# Side-chain replacements in a nanobody against a Moraxellaceae PIN domain protein

A protein surface that mixes leucines and aromatic rings with polar and charged groups poses a chemical problem: a binder must cover the nonpolar parts without leaving buried polar atoms unpaired. The largely helical site examined here, on a PIN domain-containing protein from Moraxellaceae, was of this kind. All structures and binding effects were computed, and none was measured.

Target sequence: MYLLDTHIVIWLAQEPQKLNERLKALLLNKSIKVYFSTVNLWEVAIKKALGKADFDIDVKLLYQHLIENWYVQLPVLSRHCLLVQNLPLYHKDPFDKLIIAQTMSENFTLITKDTIIPQYPNLKLF

Starting nanobody: QVQLQESGGGTVQPGGSLKLSCSAAPEIFYLSGIVGWFRQAPGQEREFVAGISRSGARTYYADSVKGRFTISRDNAMNAVYLQMNSVKAEDTAVYYCAAALFSIRPSRAEHYDYWGQGTQVTVSS

In silico complex, binder last:
């Protein structure tokens, strides 16, 4: 089972040409469950509110399209939040920390473009 | 290696009607978030014509075709249709079917992953 990082969610919505063929093949495979986090939506909402120059996503529309396109929502649970306190201090971004904790807690594989994330031991990466 | 196949093109008189079809392997239509029609006249860039969501609940139209063209889908046939009514000379173009895994912006051609070969529509007296 796979979990999308927020940058991948943004690419899917705004810049799908940046998705490589290996990732596109995974996303087209209907036997594979791909999750998005409520943290993804929250992060997108914050980035939009901050007025990032290249960022023009309606978060309600994004949520509706994710559900319509068979992506499964992963809510934030207390076990996810509690696991954050045990993570190494590599990341400063609270959104990334929580997504990593969710991935580990659920034993998912994280889909990300971030090259710093591979430093976490026991984190499965796509 | 996965291809969309357009059909139904041809010559039609102004004010007439024509129905285009787009078919593909079931997994393309079943898993694609949107299927769209684009057209390209000689010397012009491809322009968006119409799009339809996987469920069929959302349809999108370019302003130039609203009220004249209707997009629909038939999941049993794995097909998407473009019904062209009240056609005009400016509708003359090669029409392309395209599918995207996911797109919030159905009018953006660069967001579409799969494209057909095109079918010619010619509007002439």
């Amino acid at each position: 089972m796979y979990l999308l990082d927020t940058h991948i969610v943004i690419w899917l919505a705004q810049e799908p040409q940046k998705l490589n063929e290996r990732l596109k093949a995974l996303l087209l495979n209907k036997s594979i469950k791909v999750y998005f986090s409520t943290v993804n939506l929250w992060e997108v909402a914050i980035k939009k509110a901050l007025g990032k120059a290249d960022f023009d996503i309606d978060v309600k529309l994004l949520y509706q399209h994710l559900i319509e396109n068979w992506y499964v929502q992963l809510p934030v649970l207390s076990r996810h939040c509690l696991l954050v306190q045990n993570l190494p201090l590599y990341h400063k971004d609270p959104f990334d920390k929580l997504i990593i904790a969710q991935t580990m807690s659920e034993n998912f594989t994280l889909i990300t473009k971030d090259t710093i994330i591979p430093q976490y031991p026991n984190l499965k990466l796509f | 290696q996965v291809q969309l196949q357009e059909s139904g093109g041809g010559t039609v008189q102004p004010g007439g009607s024509l129905k285009l079809s787009c078919s593909a392997a079931p997994e393309i239509f079943y898993l694609s978030g949107i299927v769209g029609w684009f057209r390209q006249a000689p010397g012009q860039e491809r322009e968006f014509v119409a799009g339809i969501s996987r469920s069929g609940a959302r349809t999108y139209y370019a302003d130039s075709v609203k009220g004249r063209f209707t997009i629909s889908r038939d999941n049993a046939m794995n097909a998407v249709y473009l019904q062209m009514n009240s056609v005009k000379a400016e509708d003359t173009a090669v029409y392309y079917c395209a599918a995207a895994l996911f797109s919030i912006r159905p009018s953006r051609a660069e967001h579409y992953d799969y494209w057909g070969q095109g079918t010619q529509v010619t509007v002439s007296s």

Numbering runs sequentially along each chain and follows no antibody scheme. Residues belong to the nanobody unless marked as the target's. Each mutant was made from, and compared with, the best design up to that point, called the working design.

## L31E

The first mutant replaced L31 in CDR1 with glutamate. The starting nanobody had no reliably modelled binding position, so the leucine had no assignable partners. Predicted affinity was essentially unchanged. The mutant could not be placed reliably either, and it was set aside.

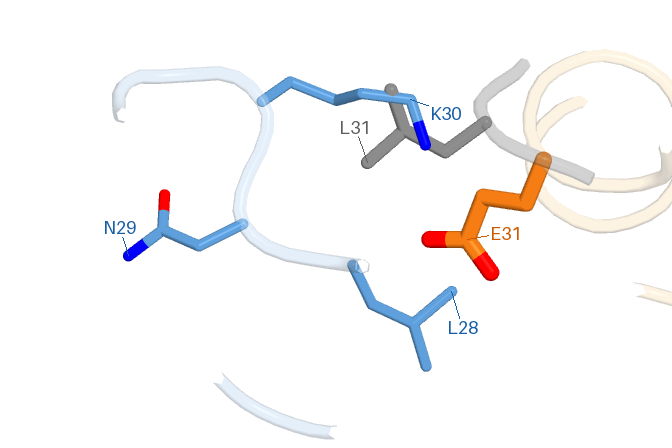
L31E is shown near target L28, N29 and K30, with the old side chain gray, the new one orange and target residues blue. These views use one predicted model apiece and draw its polar contacts as dashes; the description keeps to bonds found in a majority of the models.

## F102M and I104N

In CDR3, F102 became methionine and I104 became asparagine; neither had established contacts. The mutant came out behind in the prediction and was dropped. Reduced hydrophobic surface may have mattered, but there was no dependable complex in which to check this.

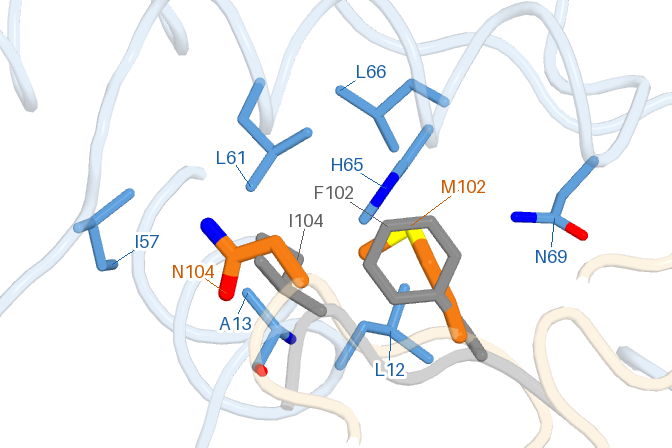
F102M and I104N are shown with target L12, A13, I57, L61, H65, L66 and N69.

## R105N and E110L

These replacements removed opposite charges from CDR3, at positions with no known partners. The prediction stayed about level. The binding position remained uncertain, and neither replacement was kept.

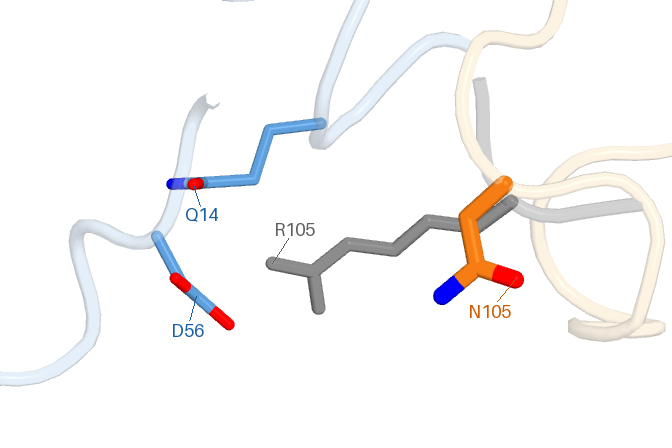
R105N is shown beside target Q14 and D56.

## L101R

Arginine introduced a positive charge in place of L101, another CDR3 residue without defined contacts. There was no appreciable predicted gain or loss. No settled interface emerged, so the leucine stayed.

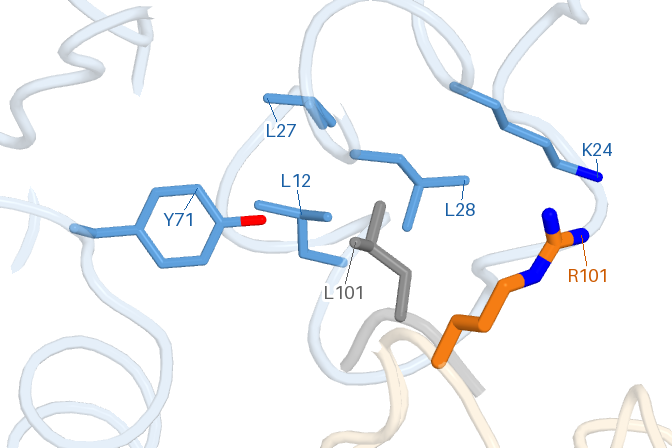
L101R is shown with target L12, K24, L27, L28 and Y71.

## L31I and S107G

L31 became its isomer isoleucine, and S107 in CDR3 lost its side chain. Neither had identifiable partners. Predicted affinity held roughly steady. The complex was still unresolved, and the starting sequence remained the working design.

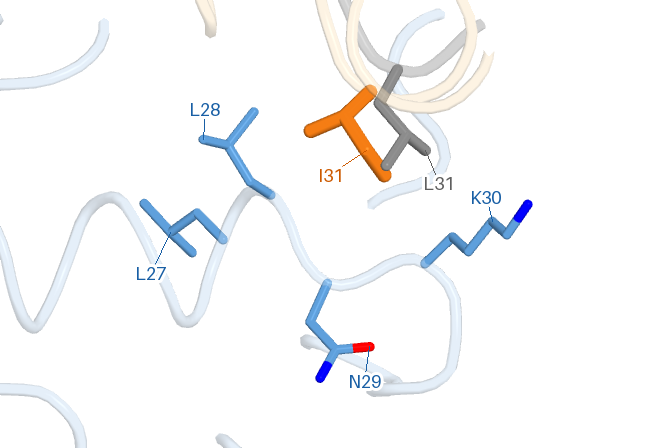
L31I is shown near target L27, L28, N29 and K30.

## G33F and I104Y

Aromatic rings replaced G33 in CDR1 and I104 in CDR3, both so far without assignable contacts. Predicted affinity increased, and the mutant became the working design.

The model now placed the nanobody with confidence. F33 lay against target H65 and N69, while Y104 contacted target A13, L61, L62 and H65. The rings probably supplied broad surfaces that seated both loops around the same target histidine, although their separate contributions were not resolved.

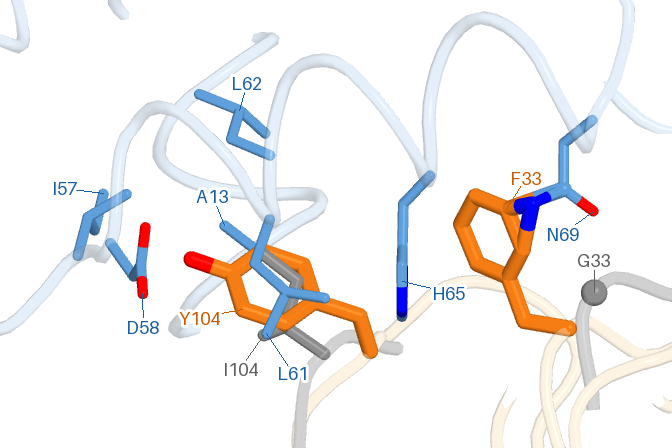
I104Y and G33F are shown with target A13, I57, D58, L61, L62, H65 and N69.

## S53K and F102Y

Lysine replaced S53 in CDR2, which grazed target E68. Tyrosine replaced F102, which nestled among target L12, L19, K24, L27 and L28. The result was a large predicted loss, and the pair was discarded.

The mutant no longer had a reliable binding position. A hydroxyl may be costly to bury among leucines, and lysine may have been too long for the serine's space despite the nearby negative charge. Either could have been responsible.

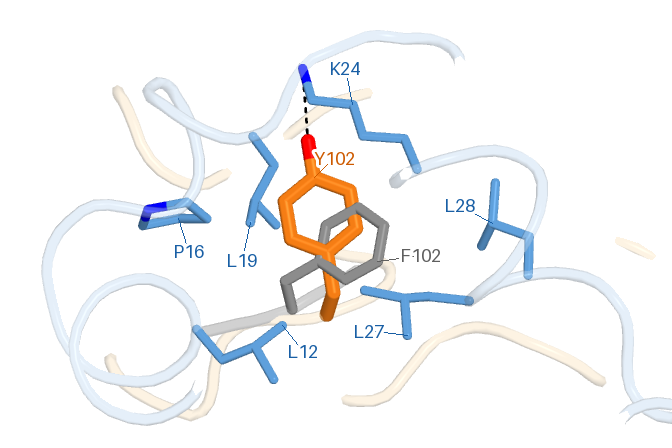
F102Y is shown among target L12, P16, L19, K24, L27 and L28.

## Y60R and R105K

Y60 in CDR2, in light contact with target L61 and H65, became arginine. R105 became lysine; the arginine had hydrogen-bonded to target Q14 and the backbone of target D56, and formed a salt bridge with that aspartate. This mutant fell behind in the prediction and was not retained.

Its placement was uncertain. Lysine preserves the charge but cannot reproduce arginine's spread of hydrogen-bond donors, a possible cost that could not be separated from the change at position 60.

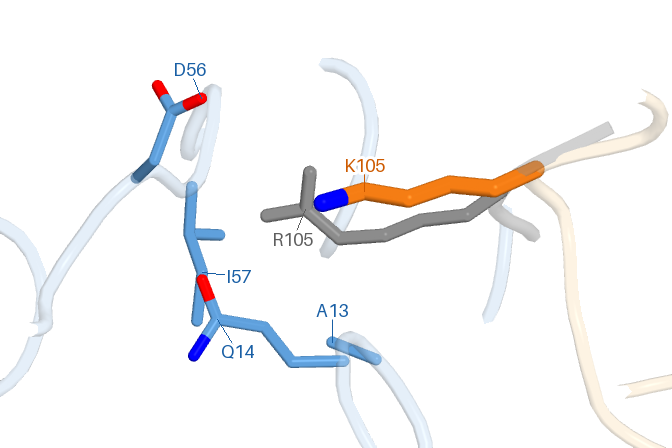
R105K is shown with target A13, Q14, D56 and I57.

## L31F and R58L

Phenylalanine replaced L31, which rested on target L28 and K30. Leucine replaced R58 in CDR2, which touched target L61, hydrogen-bonded to target H65 and formed a salt bridge with target E68. Predicted affinity increased greatly, and both replacements entered the working design.

F31 kept the same partners, while L58 lay along target L61, Q64 and H65. Y30 gained contact with target K30 and a backbone hydrogen bond to target W70, and F33 reached target Y71. Hydrogen bonds from R54 to target E68 and N69, and from S103 to target A13, disappeared. Better nonpolar packing apparently outweighed the lost polar interactions, though neither replacement was tested alone.

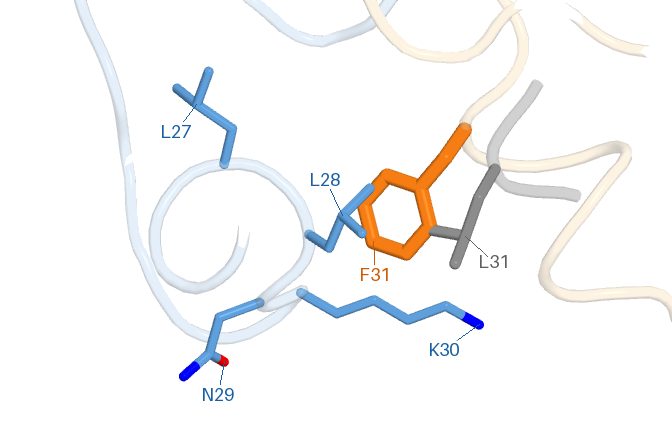
L31F is shown near target L27, L28, N29 and K30.

## Y30V

Valine replaced Y30 in CDR1, which lay against target K30 and W70 and bonded to the latter through its backbone. The mutant came out far behind in the prediction, so tyrosine was retained.

V30 made no persistent contact with the target, and a new hydrogen bond from R54 to the target E68 backbone did not compensate. Valine was probably too short to reach the tryptophan and lysine. Even the backbone bond appeared to depend on the side chain holding the loop in place.

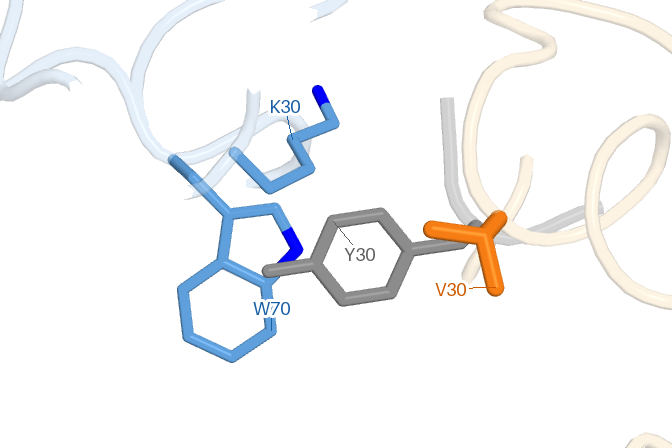
Y30V is shown beside target K30 and W70.

## Y30S and F31R

This mutant exchanged Y30, the partner of target K30 and W70, for serine, and F31, the partner of target L28 and K30, for arginine. Predicted affinity decreased sharply, and the working design was left as it was.

S30 only brushed target W70. R31 contacted target L28 and W70 and hydrogen-bonded to the L28 backbone. R54 and H111 gained bonds to the target backbone, while R54 lost its packing on target N69. As with valine, a small residue at position 30 could explain the loss, leaving the effect of R31 uncertain.

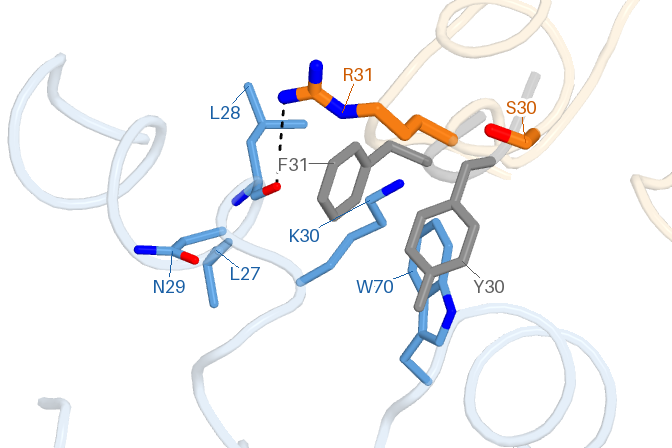
F31R and Y30S are shown with target L27, L28, N29, K30 and W70.

## Y104H

Histidine replaced Y104, whose ring contacted target A13, L61, L62 and H65. A large predicted loss followed, and the replacement was rejected.

The model could no longer settle on a complex. The smaller, more polar ring probably covered this largely nonpolar patch poorly. Because the starting isoleucine had also given no reliable placement, the position seemed to need both size and hydrophobic surface.

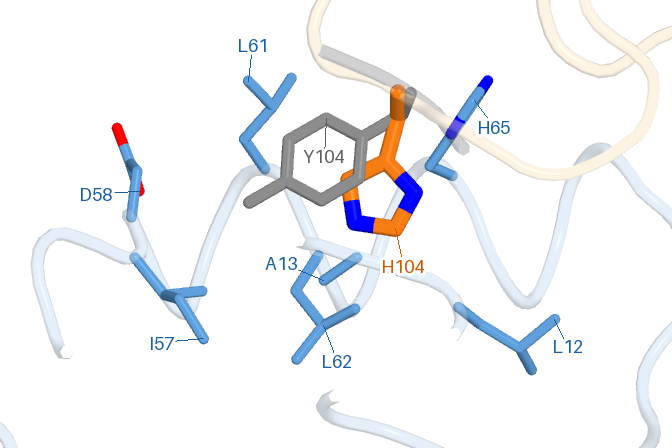
Y104H is shown with target L12, A13, I57, D58, L61, L62 and H65.

## L58K and R105F

L58, lying along target L61, Q64 and H65, became lysine. R105, which touched and hydrogen-bonded to target Q14 and paired with target D56, became phenylalanine. The prediction put this mutant far behind, and it was abandoned.

No dependable binding position remained. Lysine restored a charge to the helical face covered by leucine, while phenylalanine removed side-chain hydrogen bonding at position 105. Both were plausible costs.

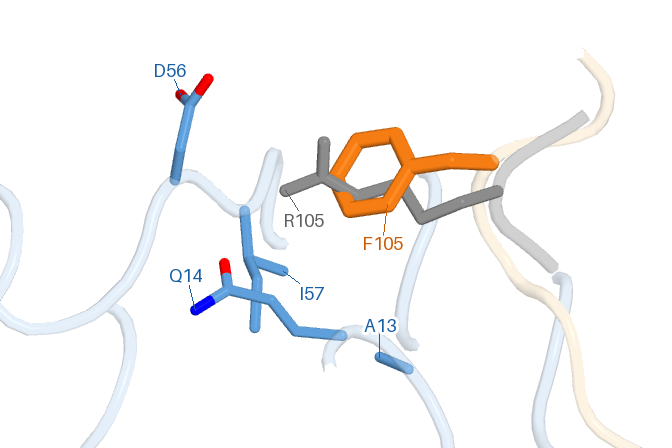
R105F is shown near target A13, Q14, D56 and I57.

## S103G

Glycine replaced S103, a CDR3 residue that rested against target P16. The mutant came out ahead in the prediction and was adopted as the working design.

G103 and Y104 now formed backbone-to-backbone hydrogen bonds with target L12 and A13, respectively. F33 also reached target L12, and R54 bonded to the target E68 backbone. I34 lost contact with target H65, and R105 lost its salt bridge to target D56. Removing the side chain probably let the loop approach closely enough, or bend suitably, to pair with the target's main chain.

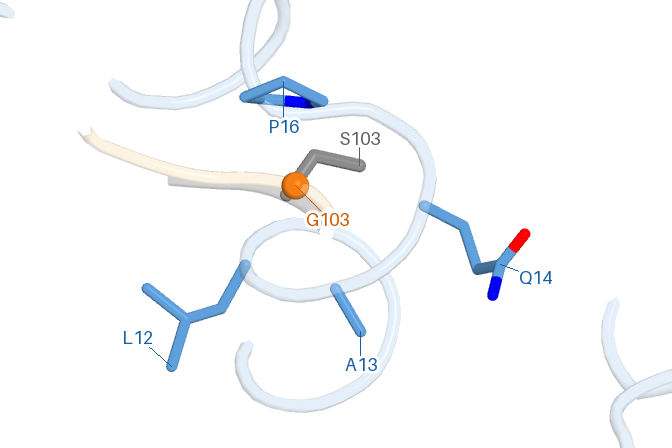
S103G is shown with target L12, A13, Q14 and P16.

## R54W and R105T

Tryptophan replaced R54 in CDR2, which hydrogen-bonded to target E68 and lay across target N69 and W70. Threonine replaced R105, by then simply resting on target Q14. Predicted affinity fell steeply, and neither replacement was carried forward.

The mutant lacked a trustworthy placement. A rigid indole may not have fitted where the flexible arginine lay, although shortening residue 105 could also have contributed.

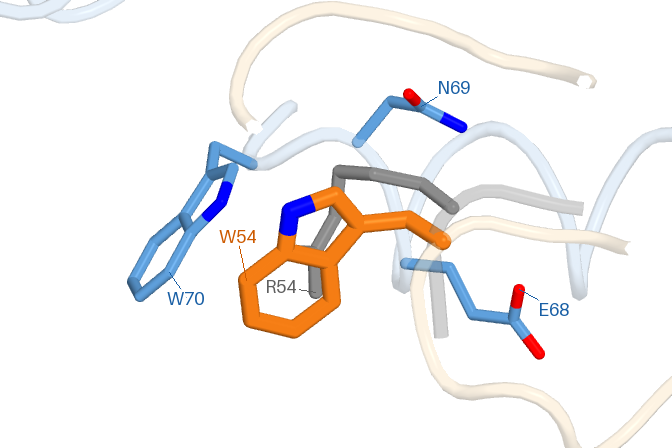
R54W is shown beside target E68, N69 and W70.

## F33Y

This replacement added a hydroxyl to F33, which contacted target L12, H65, N69 and Y71. It produced a predicted loss, so phenylalanine stayed.

Y33 hydrogen-bonded to target Y71 and still touched target N69, but lost target L12 and H65. The Y30 backbone bond to target W70 also disappeared, as did the contacts of F31 with target N29 and of Y104 with target L61. Accommodating the hydroxyl apparently shifted the ring and its neighbors, costing more than the new bond returned.

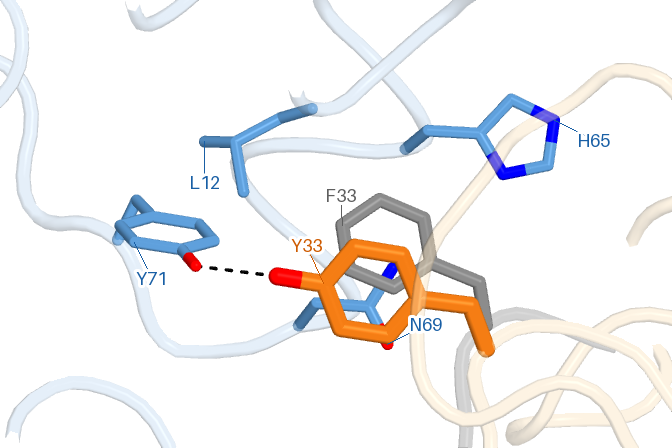
F33Y is shown with target L12, H65, N69 and Y71.

## F31L and R54K

F31, in contact with target L28, N29 and K30, reverted to leucine. R54, bonded to target E68 and resting on target N69 and W70, became lysine. The prediction showed little difference, and the working design was unchanged.

L31 still touched target L28 and K30, although Y30 lost its backbone bond to target W70. K54 preserved the packing and its own backbone's bond to target E68, and its side chain bonded to target N69. Both conservative replacements seemed tolerated. This hinted that R58L had supplied much of the earlier predicted gain alongside L31F, but the backgrounds differed.

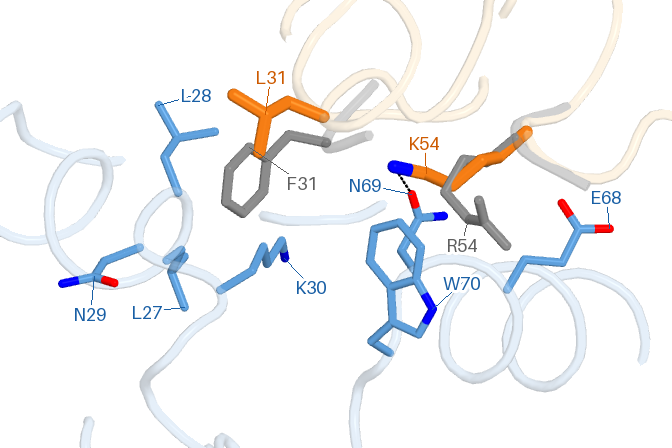
R54K and F31L are shown with target L27, L28, N29, K30, E68, N69 and W70.

## F33Y and Y60G

Tyrosine again replaced F33, the partner of target L12, H65, N69 and Y71, while glycine replaced Y60, which hydrogen-bonded to target H65. Predicted affinity decreased substantially, and the mutant was discarded.

Y33 made the same contacts as before, and G60 made no lasting ones. Y30 lost its bond to target W70, and Y104 its bond to the target L62 backbone. New polar contacts from R54 and R105 did not offset this. The loss exceeded that of F33Y alone, suggesting that Y60 helped to secure target H65 or support CDR2.

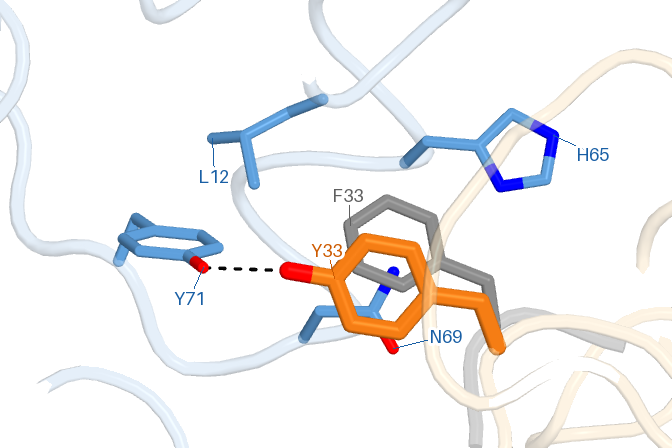
F33Y is shown among target L12, H65, N69 and Y71.

## The final design and what the target favors

The best design carried L31F, G33F, R58L, S103G and I104Y. It came out far ahead of the start in the prediction, with a confidently modelled interface.

Final nanobody: QVQLQESGGGTVQPGGSLKLSCSAAPEIFYFSFIVGWFRQAPGQEREFVAGISRSGALTYYADSVKGRFTISRDNAMNAVYLQMNSVKAEDTAVYYCAAALFGYRPSRAEHYDYWGQGTQVTVSS

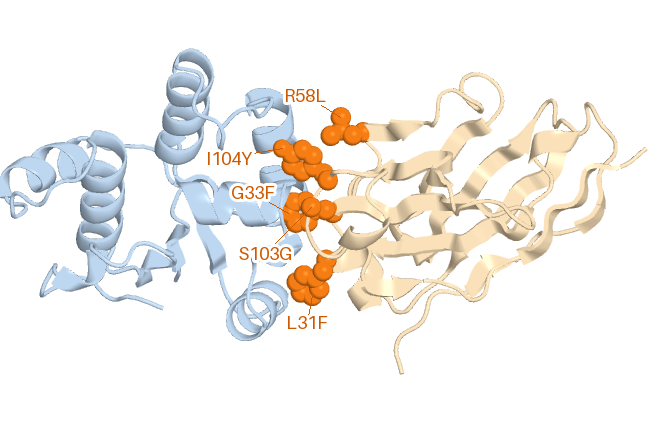
The whole final complex is shown with the target pale blue, the binder pale orange and the side chains that differ from the start as orange spheres.

The predictions favored an aromatic core, with Y30 against target K30 and W70, F33 between target L12, H65, N69 and Y71, and Y104 over target A13, L61, L62 and H65. Glycine was preferred to serine at position 103, where it paired with the target backbone. Evidence from paired replacements also supported F102 in the leucine-rich patch around target L27 and L28, leucine at 58, and either phenylalanine or leucine at 31.

Polar contacts surrounded this core. S53, R54 and S55 engaged target E68, Y60 bonded to target H65, and H111 bonded to target Q17. Lysine appeared acceptable at 54. R105 was never replaced alone, but every mutant that removed it from a confidently placed design lost predicted affinity.

The predictions argued against small residues at 30, a hydroxyl on the ring at 33 and histidine at 104. Less certainly, they disfavored glycine at 60, a positive charge at 58 and a hydroxyl at 102. Overall, they favored close nonpolar packing and backbone pairing, even at the expense of a salt bridge.